# Design review: an antibody Fv against toxin CcdB

The target was toxin CcdB from Azospirillaceae.

Target sequence: MRHLDVCINPDAAGSPDHPVPYLLVVQGDHVEVATSRVVIPLARLHPGSPVARELTPVVEVAGERLVVMSPLIAGIPVRDIGPAVASLTERHSEIRRAIDVLTGDF

Starting Fv, numbered sequentially along each chain: VH: EVQLVQSGAEVKKPGESLKISCKGSGYIFIFSDIGWVRQMPGKGLEWMGIINNGNSDTRYSPSFQGQVTISADKSITTAYLQWSSLKASDTAMYYCARIIPIPPLLIIHWGQGTLVTVSS VL: DIVMTQTPLSSPVTLGQPASISCRSSQSVVDEFGFNLLYWLQQRPGQPPRLLIYEASNRKTGVPDRFSGSGAGTDFTLKISRVEAEDVGVYYCMQALQFPWTFGGGTKVEIK

This is the structural model for those sequences.
Amino acid sequence: MRHLDVCINPDAAGSPDHPVPYLLVVQGDHVEVATSRVVIPLARLHPGSPVARELTPVVEVAGERLVVMSPLIAGIPVRDIGPAVASLTERHSEIRRAIDVLTGDF
Amino acid sequence: EVQLVQSGAEVKKPGESLKISCKGSGYIFIFSDIGWVRQMPGKGLEWMGIINNGNSDTRYSPSFQGQVTISADKSITTAYLQWSSLKASDTAMYYCARIIPIPPLLIIHWGQGTLVTVSS
Amino acid sequence: DIVMTQTPLSSPVTLGQPASISCRSSQSVVDEFGFNLLYWLQQRPGQPPRLLIYEASNRKTGVPDRFSGSGAGTDFTLKISRVEAEDVGVYYCMQALQFPWTFGGGTKVEIK
């Protein structure tokens, strides 16, 4: 799996009600950690979702609008990450900006 | 497959301590809350409290604040419910439930229950 | 605390006939975004509860379409269009607007 790959969240498999269908890999490709990846959950857009222009941008994957839940950024074991099904490389600058906002770089 | 497996039934005397467990598997433990629900014999359901497994933030229903301790050990994906001194009125079925803390709130999975009997 | 009141307490029903369960809250369970934070659970005899309906009217995946939820604000209804033997149990409404989350007193559905 590579930087900005959109991976299936196995926890959501078989449950279309699950609010987080995908995990976005935000770990740089040059970061050599074999057992974990830094991810951001991609949550289904809900009217109560915390959508802020820069912190939690809205993206589209497989025809579904999703919120980049940047504040829920976490390192998780590779075994908990499903196969890649898309990439957000076209949205690189927006994702980078969201992480910068999260970490206090204005 | 997501599972919540609770510890076995307990028979205790008033004044004894007890710690019961709820072990989760098949999901990302730190992205879920675990809640505990009491069902007294022949009665309805009541929330006791919830814990966020990621940061250990805990909220108690007012009638249970100070009466029990809710905790989690993320290294073994287990949540706990604990009494320092049991009372006969603590006799009940106790369920754990997995809650996804992202809208909509779904209580997706329940443990099988732990029967606690407290009698002289 | 938000008080949840269910009626009836017991609903004996003939197989294949409809059942209707009412839930009333002591205050609105509508959030700031307009969602009704009202849930319906089923507890079959000797089993843990399971979720049937979330946000008043959304059927959880895997729940038969004979179950439907409706209502808004303070008044909510769970309907079973044609009761089957497997539907026997106690049904609870629950609000999740305000912690502590609170349940209704339960409605026992049984076959007569």
């Amino acid at each position: 799996m590579r930087h900005l790959d959109v991976c299936i969240n196995p926890d959501a498999a078989g449950s279309p009600d699950h609010p987080v269908p995908y995990l976005l890999v935000v770990q740089g490709d040059h970061v050599e950690v074999a057992t974990s990846r830094v991810v951001i959950p991609l949550a289904r857009l809900h009217p109560g979702s915390p959508v802020a222009r820069e912190l939690t941008p809205v993206v589209e994957v497989a025809g579904e609008r999703l919120v980049v839940m940047s504040p829920l950024i976490a390192g998780i074991p590779v075994r908990d990450i499903g196969p890649a099904v898309a990439s957000l490389t076209e949205r690189h600058s927006e994702i980078r900006r969201a992480i910068d906002v999260l970490t206090g770089d204005f | 497959e997501v599972q919540l497996v609770q510890s076995g039934a307990e028979v205790k005397k008033p004044g004894e301590s007890l710690k019961i467990s709820c072990k989760g598997s098949g999901y990302i433990f730190i992205f879920s809350d675990i809640g505990w629900v009491r069902q007294m014999p022949g009665k309805g359901l009541e929330w006791m409290g919830i814990i966020n497994n990621g940061n250990s933030d805990t909220r108690y229903s007012p009638s249970f604040q100070g009466q029990v301790t809710i905790s989690a050990d993320k290294s073994i994906t287990t949540a706990y419910l604990q009494w320092s001194s049991l009372k006969a009125s603590d006799t009940a079925m106790y369920y754990c439930a997995r809650i996804i803390p992202i809208p909509p709130l779904l209580i997706i999975h329940w443990g099988q229950g732990t029967l606690v009997t407290v009698s002289s | 605390d938000i008080v949840m009141t269910q009626t009836p307490l017991s609903s004996p029903v003939t197989l294949g006939q409809p059942a209707s369960i009412s839930c009333r809250s002591s205050q609105s369970v509508v959030d700031e975004f307009g969602f009704n934070l009202l849930y319906w659970l089923q507890q079959r005899p000797g089993q843990p509860p399971r979720l049937l309906i979330y946000e008043a009217s959304n059927r959880k995946t895997g729940v038969p379409d004979r179950f439907s939820g409706s209502g808004a604000g303070t008044d909510f209804t769970l309907k079973i269009s044609r009761v089957e033997a497997e539907d026997v149990g106690v049904y609870y409404c629950m609000q999740a607007l305000q912690f502590p989350w609170t349940f209704g007193g339960g409605t026992k559905v049984e076959i007569k």

All structures and effects on binding described here came from computational prediction, and none from laboratory measurement.

## Round 1: VH I100L and VL L37Y

With VH I100L and VL L37Y, the binder was predicted to hold the target less firmly, so the starting design remained the incumbent. VH Ile100, in CDR-H3, had rested against target His18 and Pro19, while VL Leu37, in CDR-L1, had made no consistent contact. The variant could not be placed reliably, and neither mutation could be blamed individually.

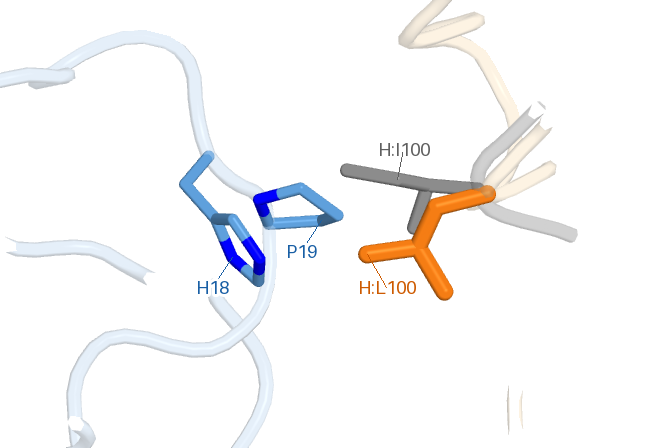
VH I100L overlaid on the earlier pose, with the old side chain gray, the new one orange, and target His18 and Pro19 blue. Here and below, any dashes link polar atoms that lie close in one sampled model; the description keeps to bonds found in a majority of the models.

## Round 2: VH Y27D

When the binder carried VH Y27D, its predicted affinity fell, and the mutation was dropped. The CDR-H1 tyrosine had packed against target Asp11, and the variant had no dependable binding pose. Replacing a ring with a carboxylate may have both removed packing and brought two negative charges together.

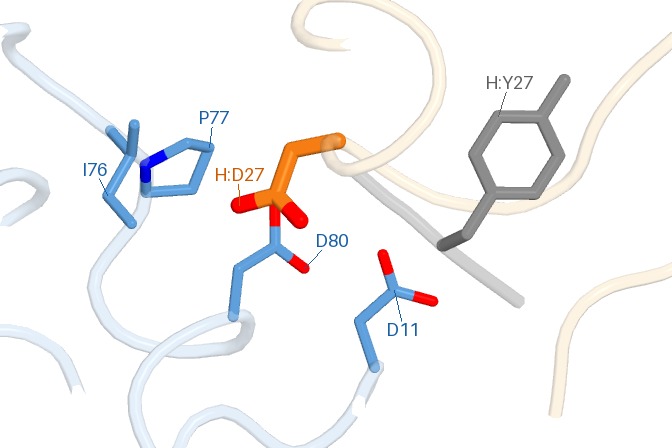
VH Y27D overlaid on the earlier pose, with target Asp11, Ile76, Pro77 and Asp80.

## Round 3: VH I100L and VL F35V

The pair VH I100L and VL F35V far outperformed the incumbent in the predictions, and both were carried forward. VH Leu100 kept the contacts with target His18 and Pro19. In CDR-L1, VL Val35 met target His46 and Pro47, as the phenylalanine had, and in CDR-L2, VL Glu55 gained packing against that same histidine.

A smaller residue at VL 35 may have let this target loop settle more closely, but neither mutation was tested alone. Since VH I100L also appeared in round 1, the opposite outcomes showed that its companion mattered.

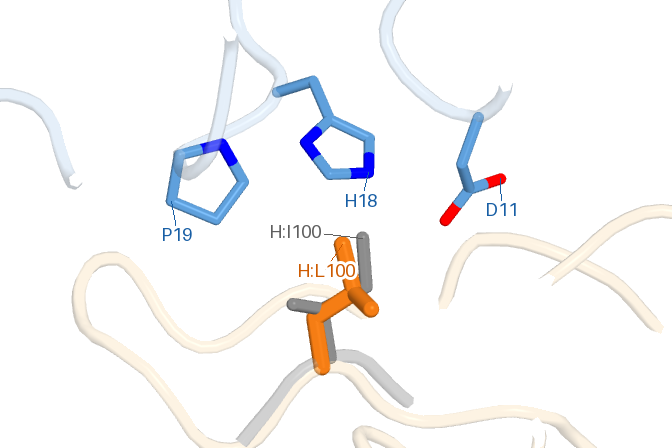
VH I100L with target Asp11, His18 and Pro19.

## Round 4: VH I108D

The VH I108D variant was modelled as binding far more tightly than the incumbent and replaced it. Neither residue at this CDR-H3 position made steady contact with the target, although VH Ile102 gained packing against target Met69. The effect was presumably indirect, perhaps through the way the base of the loop supported its tip. The contacts alone did not explain its size.

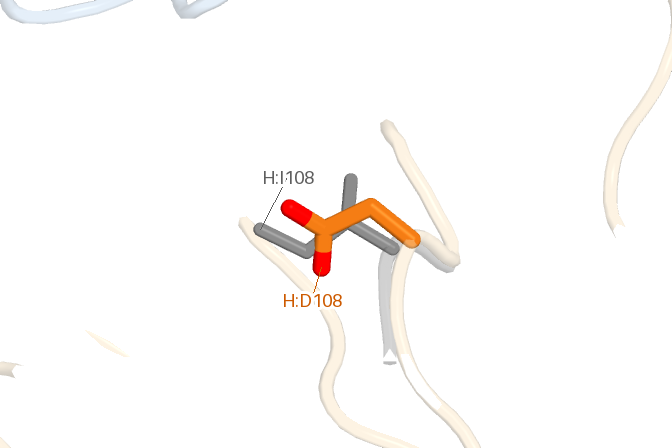
VH I108D, with no target residue close enough to draw.

## Round 5: VH F31W

When VH F31W was applied, predicted binding stayed roughly flat, and the incumbent stood. The CDR-H1 phenylalanine had covered Pro41 and Ala74 on the target's strands. Tryptophan kept both, reached target Leu23, Val39 and Leu72, and hydrogen-bonded to the Leu72 backbone. However, VH Ile28 lost contact with target Asp80, so the larger ring may have gained its reach at a neighbour's expense.

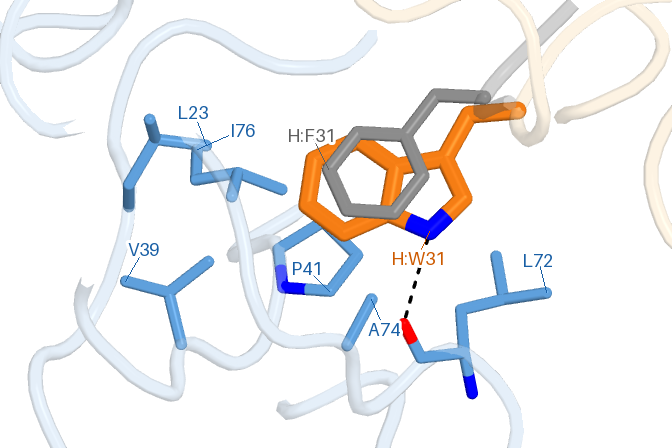
VH F31W among target Leu23, Val39, Pro41, Leu72, Ala74 and Ile76.

## Round 6: VH P104Q

Introduced into the binder, VH P104Q severely compromised predicted affinity and was not kept. The CDR-H3 proline had lain against target His46, whereas the glutamine variant gave no trustworthy pose. Proline restricts the backbone, so the mutation may have cost the loop its shape as well as a contact.

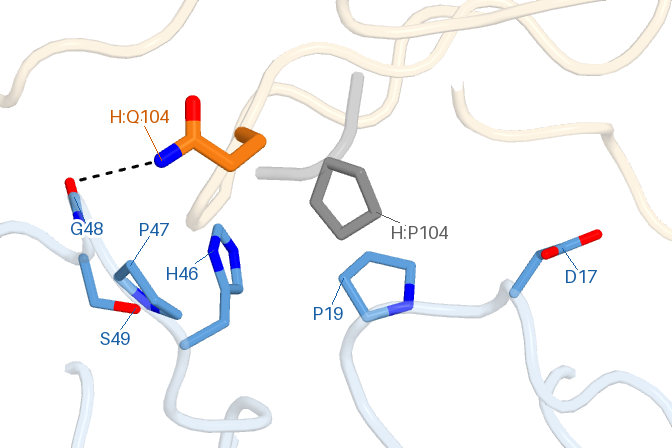
VH P104Q with target Asp17, Pro19 and His46 through Ser49.

## Round 7: VL R59K

With VL R59K, the binder was expected to hold the target about as firmly, and arginine stayed. At this CDR-L2 position, both side chains only grazed target Asp17. Keeping the positive charge at so marginal a contact plausibly left little to change.

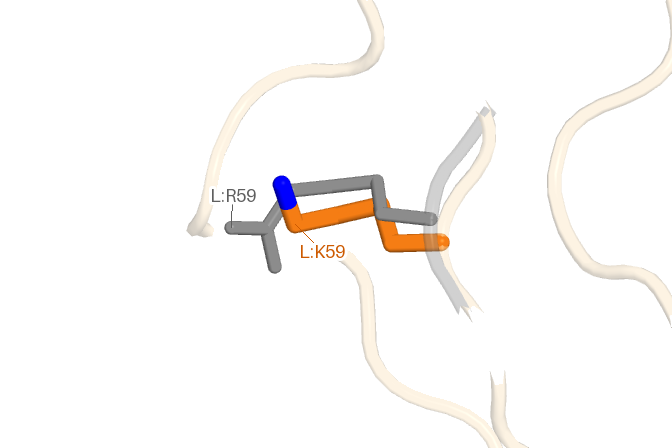
VL R59K, with no target residue near enough to be shown.

## Round 8: VL F33Y

Computed affinity held about steady when the binder carried VL F33Y, which was not adopted. Both CDR-L1 rings lay against target Pro47 and Gly48. The added hydroxyl found no hydrogen-bonding partner on the target, consistent with the neutral result.

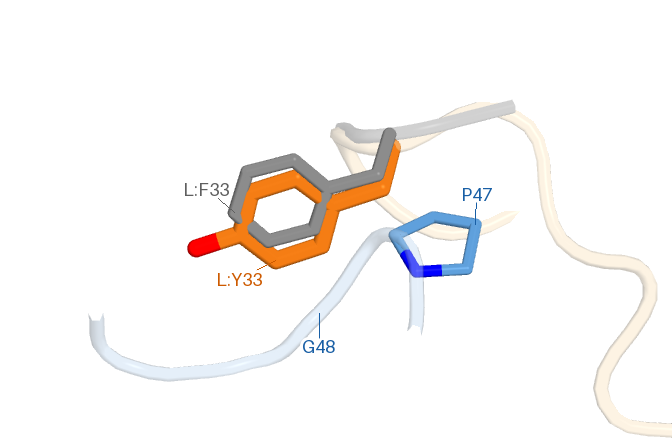
VL F33Y beside target Pro47 and Gly48.

## Round 9: VH P103D and VH P104V

The combination of VH P103D and VH P104V underperformed the incumbent by a wide predicted margin and was discarded. Both CDR-H3 prolines had touched target His46, and without them the binder's placement became uncertain. Losing consecutive prolines probably loosened the loop, though this round could not divide the cost between them.

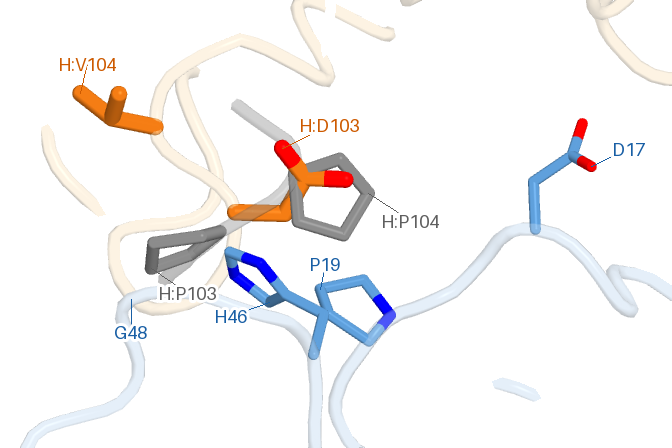
VH P103D and VH P104V with target Asp17, Pro19, His46 and Gly48.

## Round 10: VH R98F

The modelled complex with the VH R98F variant was far less tight than the incumbent's, so arginine was retained. VH Arg98, at the base of CDR-H3, had formed a salt bridge with target Asp11, while the uncharged phenylalanine made no lasting contact.

Elsewhere, VH Tyr27 came away from target Asp11, VH Phe31 from target Pro41, and VH Leu100 from target His18, although VH Phe31 picked up target Leu72. The salt bridge therefore seemed to hold the surrounding packing in register.

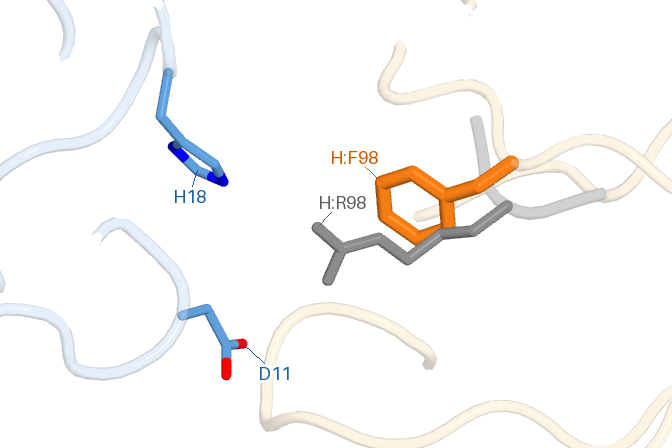
VH R98F with target Asp11 and His18.

## Round 11: VH R98Q and VH P104L

Once VH R98Q and VH P104L were applied, predicted binding went down sharply, and neither was kept. The pair removed the arginine that had paired with target Asp11 and a proline that had met target His46, and no reliable pose emerged. Glutamine can hydrogen-bond but lacks the charge for a salt bridge. Both positions had already proved sensitive, so either mutation could have been responsible.

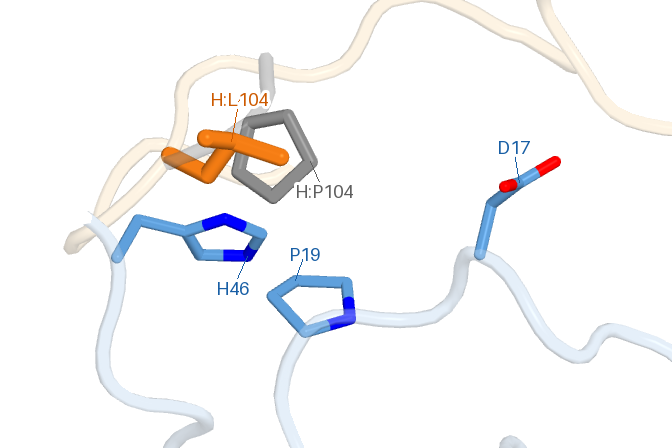
VH P104L, from the double mutant, with target Asp17, Pro19 and His46.

## Round 12: VH P103M

Introducing VH P103M gave a greatly reduced computed affinity, leaving the incumbent in place. Methionine still packed against target His46, as proline had, but neighbouring VH Ile102 lost target Met69. Touching the histidine was evidently not enough, and the proline probably also helped to position the rest of the loop.

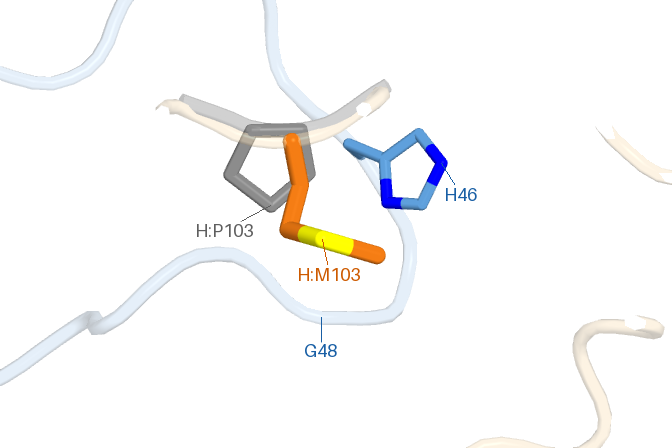
VH P103M beside target His46 and Gly48.

## Round 13: VL F33N

With VL F33N, the modelled binder held the target about as firmly as before, and the incumbent was unchanged. Asparagine kept the phenylalanine's contact with target Pro47 but gave up Gly48, which VH Pro103 picked up. This CDR-L1 position apparently did not require an aromatic ring.

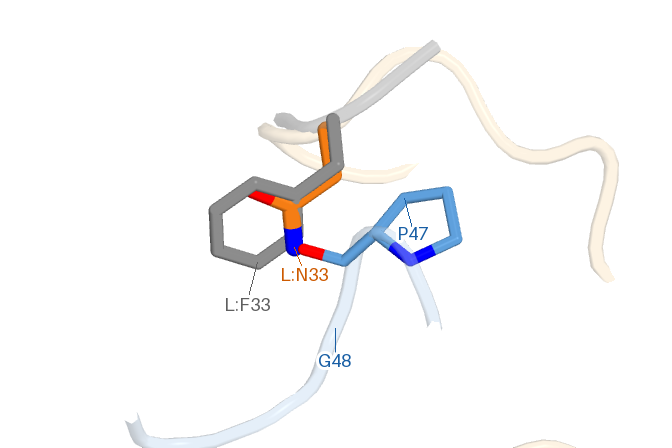
VL F33N beside target Pro47 and Gly48.

## Round 14: VL Y54F

When the binder carried VL Y54F, its expected affinity held roughly steady, and tyrosine stayed. This framework residue packed against target Asp17 with or without its hydroxyl. The tyrosine had also hydrogen-bonded to that aspartate in the starting design, but the result suggested that the hydroxyl contributed little.

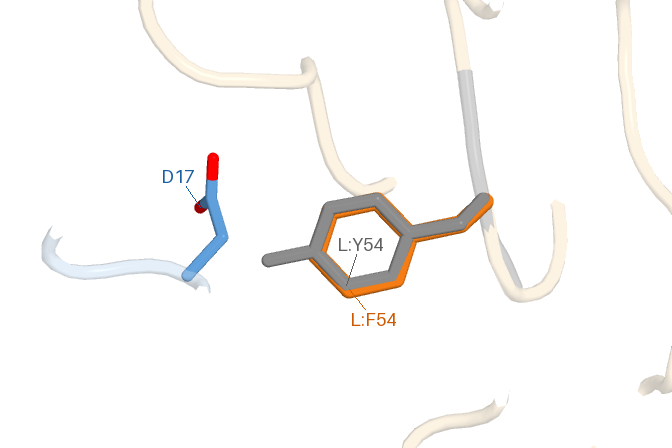
VL Y54F beside target Asp17.

## Round 15: VH P104L

On its own, VH P104L fell far short of the incumbent in the predictions and was set aside. Proline had packed against target His46, while the leucine variant could not be positioned with confidence. This mutation was thus enough for a large loss even without its round 11 partner. Because hydrophobic leucine failed as polar glutamine had, proline's geometry seemed to matter more than polarity.

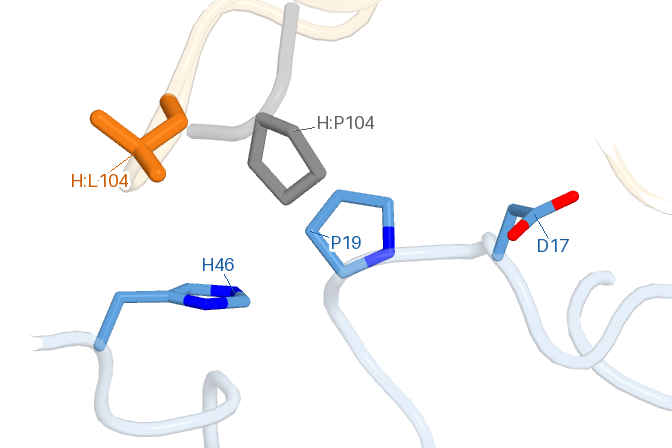
VH P104L with target Asp17, Pro19 and His46.

## Round 16: VH P103Q

The VH P103Q variant was predicted to bind less tightly than the incumbent and was not taken forward. Glutamine preserved the packing against target His46 and added a hydrogen bond to it. That bond may explain why the loss was smaller than with methionine, but it apparently could not replace proline's restraint on the backbone.

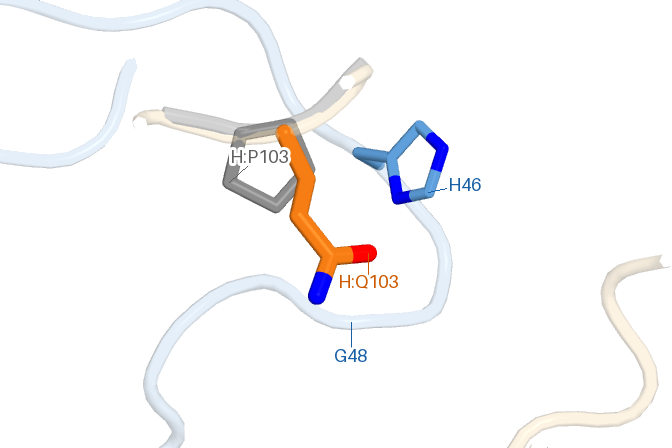
VH P103Q beside target His46 and Gly48.

## Round 17: VH I102F

When VH I102F was applied, predicted binding went up, and the variant became the incumbent. The CDR-H3 isoleucine had contacted target Pro19, Met69 and Leu72. Phenylalanine kept these and reached target Val20, while VL Val35 lost its contact with target His46. The broader ring probably filled this hydrophobic patch more completely.

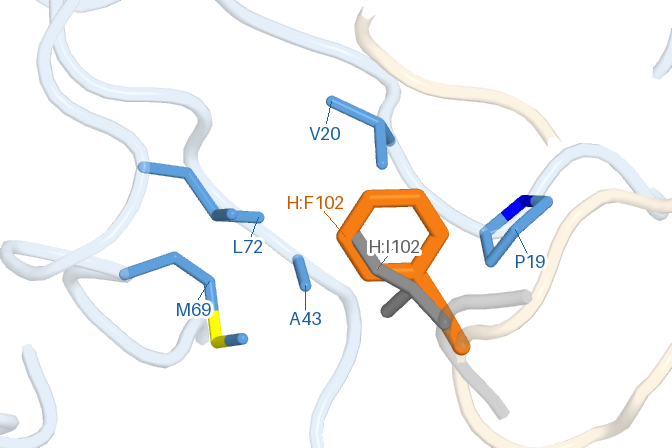
VH I102F among target Pro19, Val20, Ala43, Met69 and Leu72.

## The final design

The best design combined VH I100L, I102F and I108D with VL F35V. It was predicted to bind far better than the start, and its interface was modelled with confidence.

Final sequence: VH: EVQLVQSGAEVKKPGESLKISCKGSGYIFIFSDIGWVRQMPGKGLEWMGIINNGNSDTRYSPSFQGQVTISADKSITTAYLQWSSLKASDTAMYYCARILPFPPLLIDHWGQGTLVTVSS VL: DIVMTQTPLSSPVTLGQPASISCRSSQSVVDEFGVNLLYWLQQRPGQPPRLLIYEASNRKTGVPDRFSGSGAGTDFTLKISRVEAEDVGVYYCMQALQFPWTFGGGTKVEIK

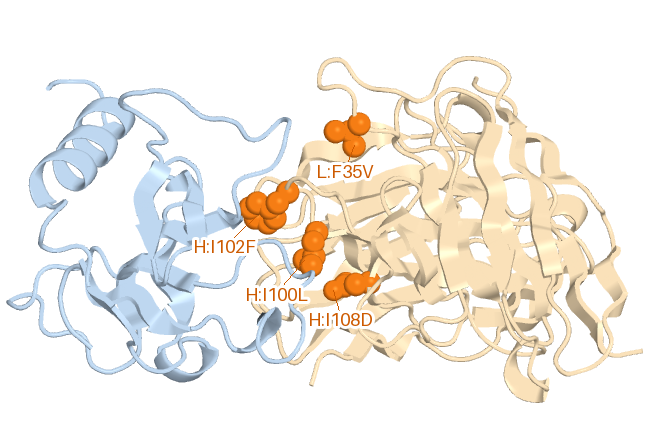
The whole final complex, with the target pale blue, the binder pale orange, and side chains that differ from the start as orange spheres.

## What the predictions favored

The predictions favored a CDR-H3 that combined a charged anchor, hydrophobic packing and a constrained backbone. VH Arg98 supplied the positive charge opposite target Asp11. An aliphatic residue at VH 100 covered target His18 and Pro19, and phenylalanine at VH 102 suited the patch of target Pro19, Val20, Met69 and Leu72. Prolines at VH 103 and 104, against target His46, beat every replacement tried. Aspartate was strongly preferred to isoleucine at VH 108, despite making no steady target contact.

In CDR-H1, tyrosine was favored over aspartate at VH 27, beside target Asp11. VH Ile28 and Phe31 provided hydrophobic cover for the target's strands, with no net benefit from tryptophan at VH 31.

VL was more tolerant where tested singly, accepting tyrosine or asparagine at 33, phenylalanine at 54 and lysine at 59. Valine at VL 35, against target Pro47, was favored in combination with VH Leu100. In the final model, VL Glu55 hydrogen-bonded to target His46, while target Asp17 received a salt bridge from VL Lys60, hydrogen bonds from VL Thr61 and packing from VH Leu106. Those binder residues were never mutated, so their importance remained untested.

The predictions argued against removing the VH 98 charge, replacing either of the prolines at VH 103 and 104, placing aspartate at VH 27, or pairing VL L37Y with VH I100L. Extra contacts alone were a poor guide, since new hydrogen bonds from VH Trp31 and VH Gln103 came with no gain in predicted binding.